Designing a nanobody against an ABM domain-containing protein

The target is an ABM domain-containing protein with this sequence: MAKAYLQITLKINAPEREAATKVYTAYKEPFLSGISGAVSKELLVRDEDVQVLHGFTSEADAKAYLESDLFTNDVVVGLKDLLQAEPEIRIYSTF

The starting nanobody, numbered sequentially rather than by an antibody scheme: DVQLQASGGGSVQAGGSLRLSCVASQNIGRFVPLGWYRQVPGSQRERVALIVFDLIDYAGSVEGRFTISRDNAKNSIYLQMNNLKPEDSAVYYCRAKGGTTYWGQGTQVTVSS

The two are predicted to dock like this:
Amino acid sequence: MAKAYLQITLKINAPEREAATKVYTAYKEPFLSGISGAVSKELLVRDEDVQVLHGFTSEADAKAYLESDLFTNDVVVGLKDLLQAEPEIRIYSTF
Amino acid sequence: DVQLQASGGGSVQAGGSLRLSCVASQNIGRFVPLGWYRQVPGSQRERVALIVFDLIDYAGSVEGRFTISRDNAKNSIYLQMNNLKPEDSAVYYCRAKGGTTYWGQGTQVTVSS
């Protein structure tokens, strides 16, 4: 059961959406199996942006993920040339 | 290979302020998590402040007193430390986590009562 959520919101124009989805798909299972505290990962889509919604067992685990090799070496590298703006990051605790 | 040069440490009285600077030898990119850590002898380095894109996070012990910032044009990150306490005394290290973790050499902060 997730006790924290990490939201990473990305402005990605329509021509780049397929490439961004491939990055999400490529790293979903490595996230769920390899990142401490990871419990869920979803890609949310609307016309204006997309959001990767990550569930964690703790807020500390969410913060640690942002410094992980998976995030910094793989996810960020795969997305950086697709972004129209700096990502928006929010961390929430569940009530 | 990126080198980080930290500076700005020194001795101050409790309640005082210091500003730490960390200059990178080359552009470290806007997508690299940056932070400040500190270490007291005999202990592990602890994270004091983190900046990842628009997310800024502080250790509870320094929240409200310390401010991390970055200046991409100068390849620099900063730590403004206000209302310093004796327990803030430590060696402070800047850190950049890209493909490789890069550490500065550290700068000593000493706060006397």

All structures and outcomes here are computed predictions, with no binding measurements behind them.

1. What do R30L and L55A do to the starting design? Binder Arg30 in CDR1 grazes target Glu86, while Leu55 in CDR2 rests on target Ile89. Prediction: the pair is severely damaging, and the model cannot place the nanobody with confidence. Alanine probably gives up useful hydrophobic contact, though the lost arginine may contribute. The starting design remains the incumbent, the best so far.

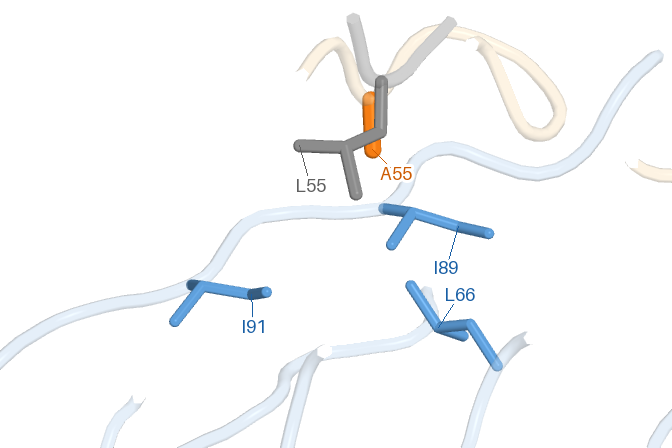
L55A near target Leu66, Ile89 and Ile91, with the old side chain gray, the new one orange and target residues blue. Each close-up shows one of several predicted models, with close polar atoms joined by dashes; only those that persist from model to model count as bonds in the text.

2. How does CDR3 respond to R95Q and G98I? Binder Arg95 forms a salt bridge with target Glu67, and Gly98 brushes target Thr72 and Asn73. Prediction: affinity is lower. Neither new residue keeps a steady contact, so a charge pair seems to be lost with little in return.

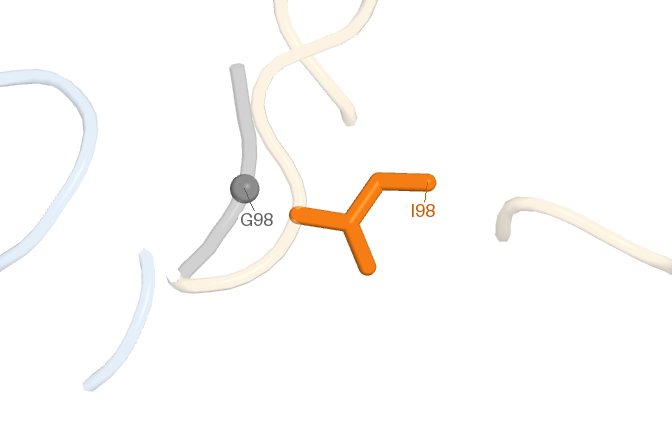
G98I, with the old binder overlaid on the new pose and no target residue near enough to draw.

3. What about two alanines, V52A and G99A? Binder Val52 sits against target Ile89, and Gly99 just reaches target Asn73. Prediction: both are tolerated, with no clear change, so the incumbent stays. Ala52 touches target Leu66 instead, and Ala99 remains at the fringe. One small hydrophobic contact apparently substitutes for another.

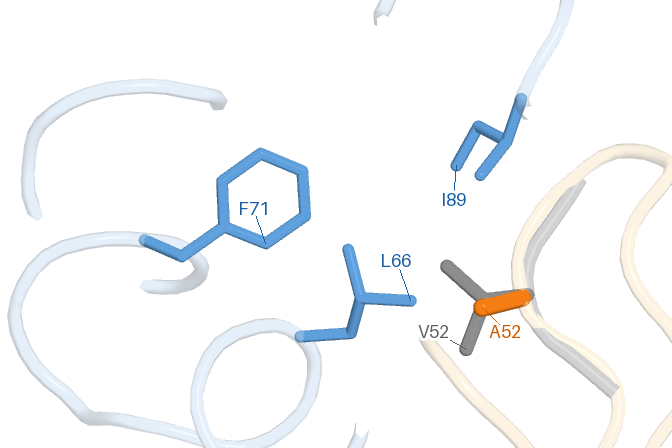
V52A beside target Leu66, Phe71 and Ile89.

4. What happens with two lysines, R30K and D54K? Binder Arg30 skims target Glu86. Binder Asp54 hydrogen-bonds to the target's Ile89 backbone and pairs with its Arg90, but lies against the like-charged Glu88. Prediction: the modelled interface deteriorates sharply. Lys54 pairs with target Glu88 and contacts Glu86, but the Ile89 and Arg90 links vanish, and Lys30 holds nothing steadily. Those original links may be worth more than relief from the repulsion.

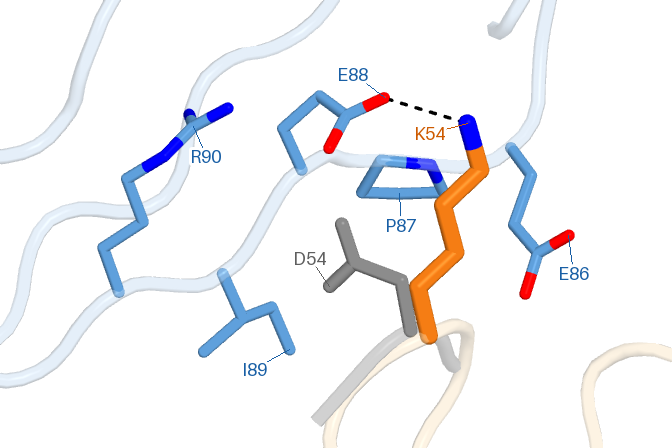
D54K along the target stretch from Glu86 to Arg90.

5. How do L55K and G99F fare? Binder Leu55 covers target Ile89, while Gly99 hardly meets target Asn73. Prediction: the design is far less likely to bind, by the model, and has no reliable pose. A charged lysine may suit the greasy patch around Ile89 poorly, or phenylalanine may crowd CDR3.

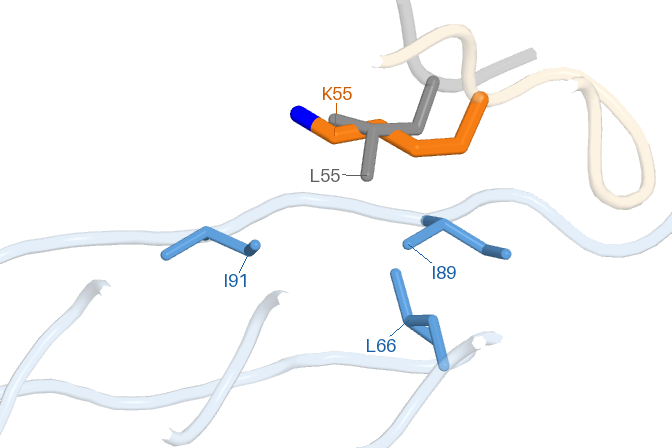
L55K with target Leu66, Ile89 and Ile91.

6. What comes of two tyrosines, L50Y and L55Y? These CDR2 leucines lie against target Glu67 and Ile89, respectively. Prediction: the modelled interface improves, and this design becomes the incumbent. Tyr50 touches target Leu66 and Glu67 and hydrogen-bonds to the Leu66 backbone, while Tyr55 spans target Leu66, Ile89 and Ile91. Broader coverage of hydrophobic surface plausibly helps, although the credit cannot be divided between the rings.

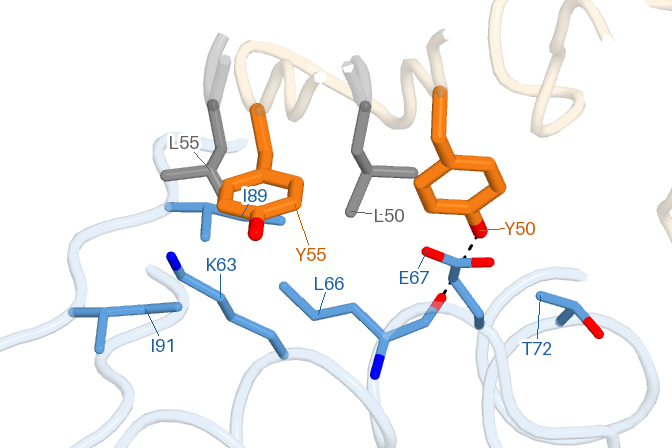
L50Y and L55Y among target Lys63, Leu66, Glu67, Ile89 and Ile91.

7. Where do F53Q and Y55W lead? In the new incumbent, binder Phe53 nestles among target Phe71, Val76, Leu83, Pro87 and Ile89, and Tyr55 covers target Leu66, Ile89 and Ile91. Prediction: affinity is much lower, and no convincing complex emerges. Glutamine is a poor chemical match for those nonpolar neighbours, and tryptophan may be too large for its site.

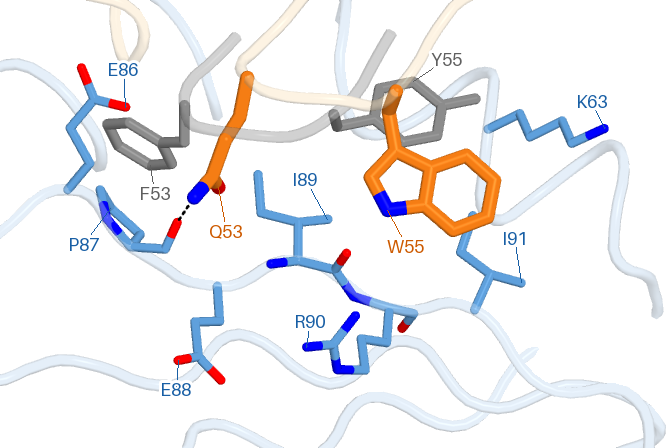
F53Q and Y55W with target Lys63 and the stretch from Glu86 to Ile91.

8. What is the effect of Y50Q and G99L? Binder Tyr50 contacts target Leu66 and Glu67, and the Gly99 backbone now hydrogen-bonds to target Asn73. Prediction: the mutations are highly damaging. Gln50 bonds to Glu67 but loses Leu66, while Leu99 leans on Asn73 without the hydrogen bond. Binder Phe31 also leaves target Ala85, Glu86 and Pro87, so the cost may be spread over several loops.

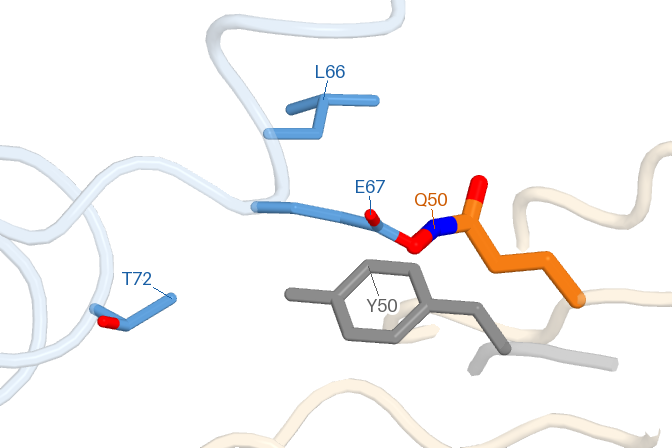
Y50Q near target Leu66, Glu67 and Thr72.

9. Next, what of Y50H and Y55Q? Both binder tyrosines touch target Leu66, with Tyr50 also on Glu67 and Tyr55 on Ile89 and Ile91. Prediction: binding becomes much less likely, and the model settles on no dependable pose. A flexible amide may cover the isoleucines less well than a flat ring, but the share due to His50 is unknown.

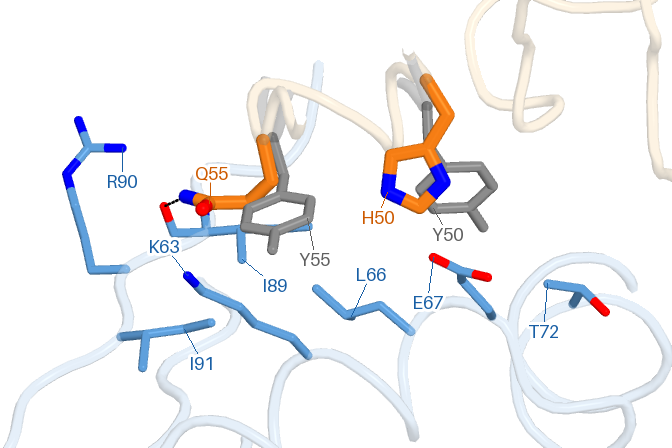
Y50H and Y55Q with target Lys63, Leu66, Glu67, Ile89 and Ile91.

10. How does the complex take D57W and G98S? Binder Asp57 forms a salt bridge with target Lys63 while sitting near the like-charged Glu67. Binder Gly98 grazes target Thr72, Asn73 and Val77. Prediction: the modelled interface deteriorates greatly. Trp57 touches and hydrogen-bonds to Glu67, and Ser98 only skims target Lys80. Losing the Lys63 bridge, along with binder Gly99's bond to Asn73, probably outweighs the new contact.

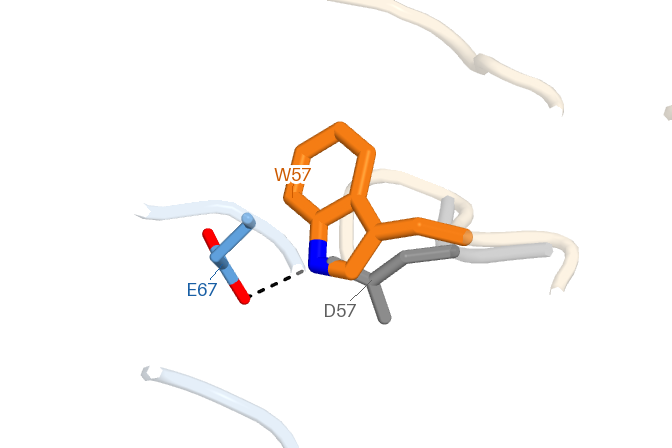
D57W beside target Glu67, with the old binder overlaid on the new pose.

11. What follows from F31K and G98H? Binder Phe31 lies across target Lys80, Leu83, Ala85, Glu86 and Pro87, while Gly98 has only glancing contacts. Prediction: affinity is far lower. Lys31 reaches just Val76 and Lys80 on the target, and His98 finds no lasting partner. Binder Val52 and Phe53 also lose target Phe71, suggesting that the hydrophobic centre loosens.

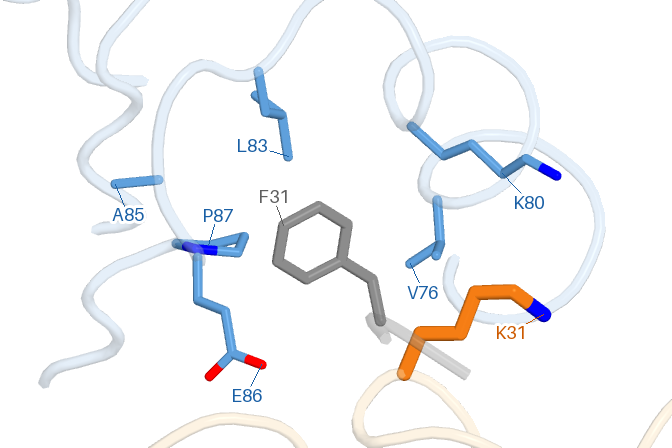
F31K with target Val76, Lys80, Leu83, Ala85, Glu86 and Pro87.

12. What does one extra carbon each do in V52I and D57E? Binder Val52 now touches target Phe71, and Asp57 pairs with target Lys63. Prediction: the pair is strongly damaging. Both interactions survive, and although binder Tyr50 slips off target Leu66, the contacts do not explain so large a drop.

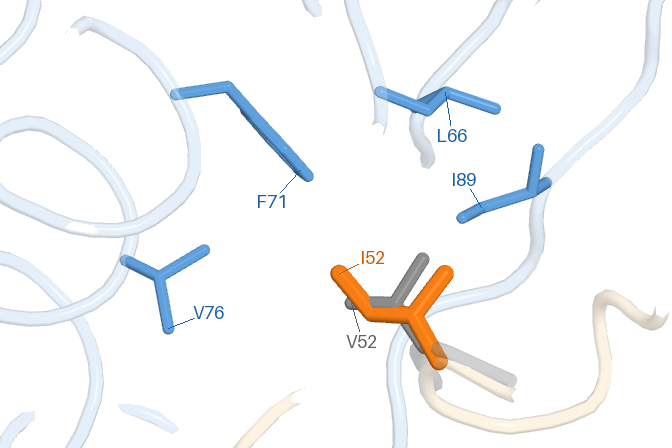
V52I among target Leu66, Phe71, Val76 and Ile89.

13. How do F53L and D54N compare with the incumbent? Binder Phe53 reaches from target Phe71 and Val76 across to Ile89, and Asp54 links to the target's Ile89 backbone and Arg90. Prediction: the design is much less likely to bind, by the model. Leu53 keeps Pro87 and Ile89 and adds Glu86, but loses Phe71, Val76 and Leu83. Asn54 keeps the backbone bond without the salt bridge. Shorter reach and lost charge are both plausible causes.

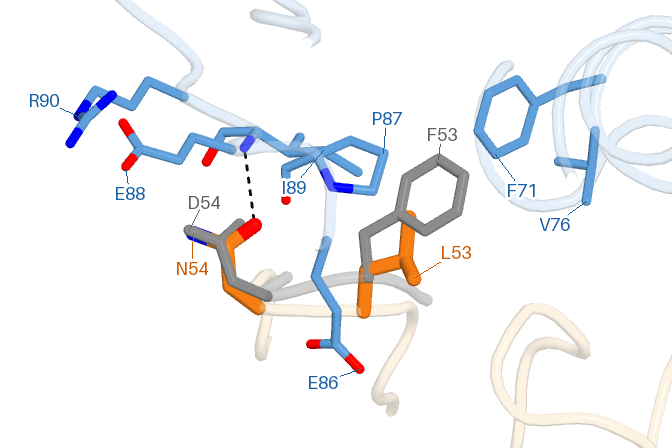
F53L and D54N with target Phe71, Val76 and Glu86 through Arg90.

14. What happens with F31I and F53Q? Both binder phenylalanines touch target Leu83 and Pro87, and Phe53 extends to Phe71, Val76 and Ile89. Prediction: the modelled interface deteriorates markedly. Ile31 takes up Phe71 and Val76, while Gln53 lies along Glu86, Pro87 and Ile89 and bonds to the Pro87 backbone. That polar bond seems poor compensation for two aromatic faces.

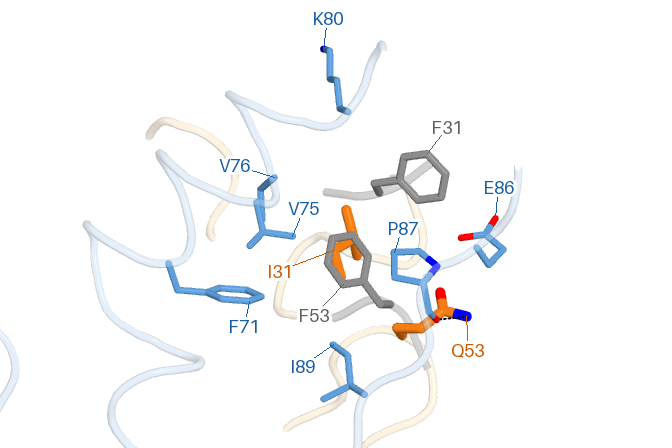
F31I and F53Q near target Phe71, Val76, Lys80, Pro87 and Ile89.

15. What about F31Y with Y50S? Binder Phe31 rests on the target surface from Lys80 to Pro87, and Tyr50 on target Leu66 and Glu67. Prediction: the pair is tolerated, with about the same affinity, and the incumbent stays. Tyr31 preserves most of the old contacts, while Ser50 and binder Tyr37 both hydrogen-bond to Glu67. A ring at position 50 therefore looks dispensable, at least alongside Tyr31.

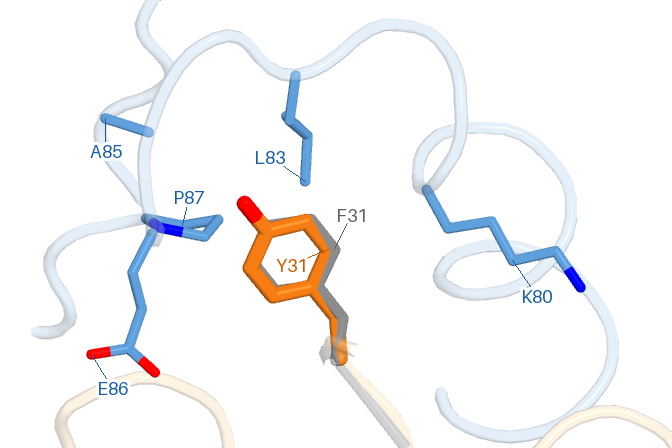
F31Y beside target Lys80, Leu83, Ala85, Glu86 and Pro87.

16. How do Y50P and V52S play out? Binder Tyr50 bonds to the target's Leu66 backbone, and Val52 touches target Phe71. Prediction: affinity is lower. Pro50 meets only target Glu67, and Ser52 rests on Leu66. Proline may strain the binder's strand, and serine brings a hydroxyl into nonpolar surroundings.

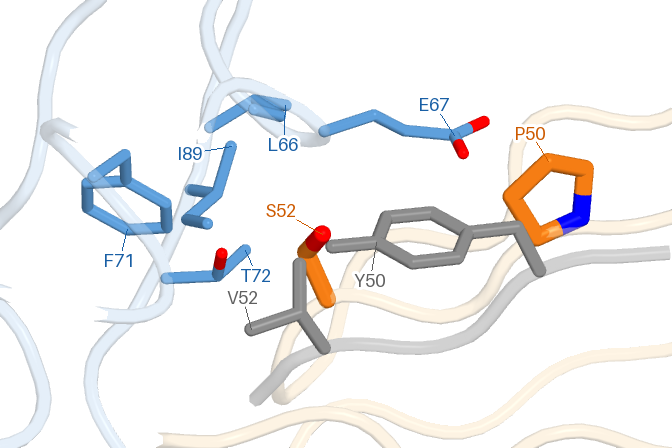
Y50P and V52S with target Leu66, Glu67, Phe71, Thr72 and Ile89.

17. What do P33V and Y55H bring? Binder Pro33 in CDR1 sits on target Thr72, and Tyr55 spans target Leu66, Ile89 and Ile91. Prediction: the pair is highly advantageous and becomes the incumbent. His55 keeps both isoleucines, while Val33 makes only faint contact. Its neighbour, binder Val32, now settles on target Phe71, Thr72 and Val76, as binder Phe31 leaves Leu83, Ala85 and Glu86. Removing proline may let CDR1 rearrange, though neither mutation is tested alone.

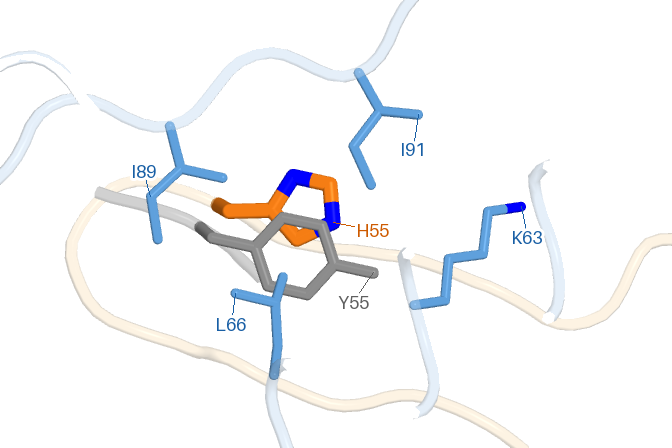
Y55H near target Lys63, Leu66, Ile89 and Ile91.

18. What is the result of V32E and D57A? Binder Val32 lies on target Phe71, Thr72 and Val76, and Asp57 pairs with target Lys63. Prediction: affinity is much lower. Glu32 loses Phe71, Ala57 touches Lys63 without a salt bridge, and binder Gly98 loses its backbone bond to Thr72. Placing a charge on a largely nonpolar patch while removing a paired one probably costs twice.

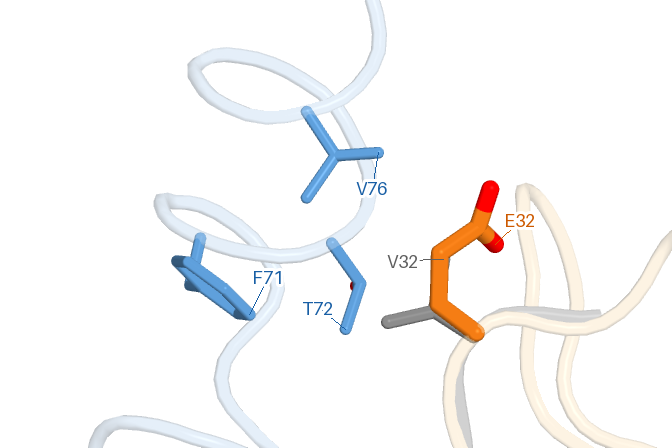
V32E against target Phe71, Thr72 and Val76.

19. How do Y50E and G98H fare? Binder Tyr50 now touches target Lys63 and Glu67 and bonds to the Lys63 backbone, while Gly98's backbone bonds to target Thr72. Prediction: the modelled interface deteriorates steeply. Both hydrogen bonds disappear, and His98 merely brushes target Thr72 and Val77. Glu50 lies against Glu67, where the two acids likely repel.

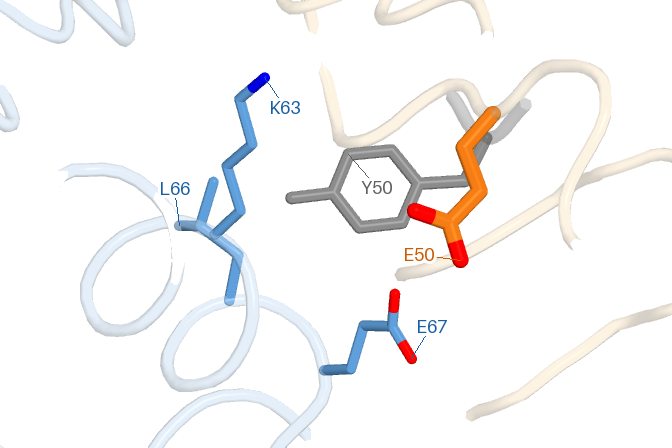
Y50E with target Lys63, Leu66 and Glu67.

The best design overall comes from step 17. It carries P33V, L50Y and L55H, has a confidently modelled interface and is predicted to bind far better than the start.

Its sequence: DVQLQASGGGSVQAGGSLRLSCVASQNIGRFVVLGWYRQVPGSQRERVAYIVFDHIDYAGSVEGRFTISRDNAKNSIYLQMNNLKPEDSAVYYCRAKGGTTYWGQGTQVTVSS

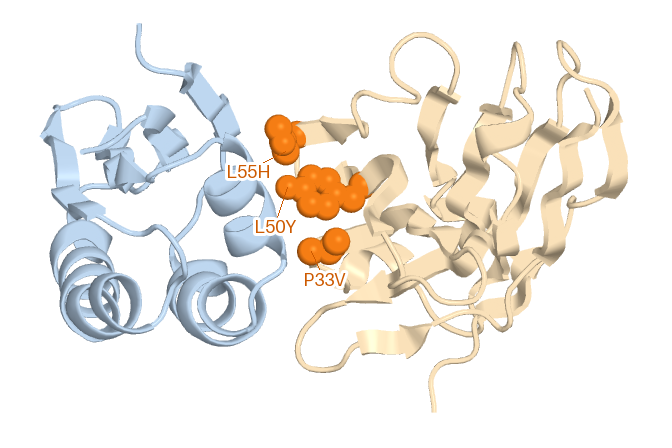
The final complex, with the target pale blue, the binder pale orange and side chains that differ from the start as orange spheres.

What does this target want from a binder? The predictions favor covering its hydrophobic surface: binder Val32 on target Phe71, Thr72 and Val76, Phe53 reaching from Phe71 to Ile89, and a small nonpolar residue at 52 near Leu66. At binder position 55, they favor a modest ring over target Ile89 and Ile91, with histidine alongside Val33 doing best.

Around that surface, they favor matched charges. Binder Asp54 pairs with target Arg90 and bonds to the Ile89 backbone, Asp57 pairs with target Lys63, and Lys97 with target Asp69. Target Glu67 is a hub, met by binder Arg47, Arg95, Tyr37 and Tyr50. Glycine remains the preferred choice at binder position 98, where its backbone bonds to target Thr72.

The predictions argue against charges on the hydrophobic patches, an acid facing Glu67, broken salt bridges, replacing Phe53, and bulk at binder positions 98 and 99. Since every step changes two residues, these preferences are inferences about individual positions.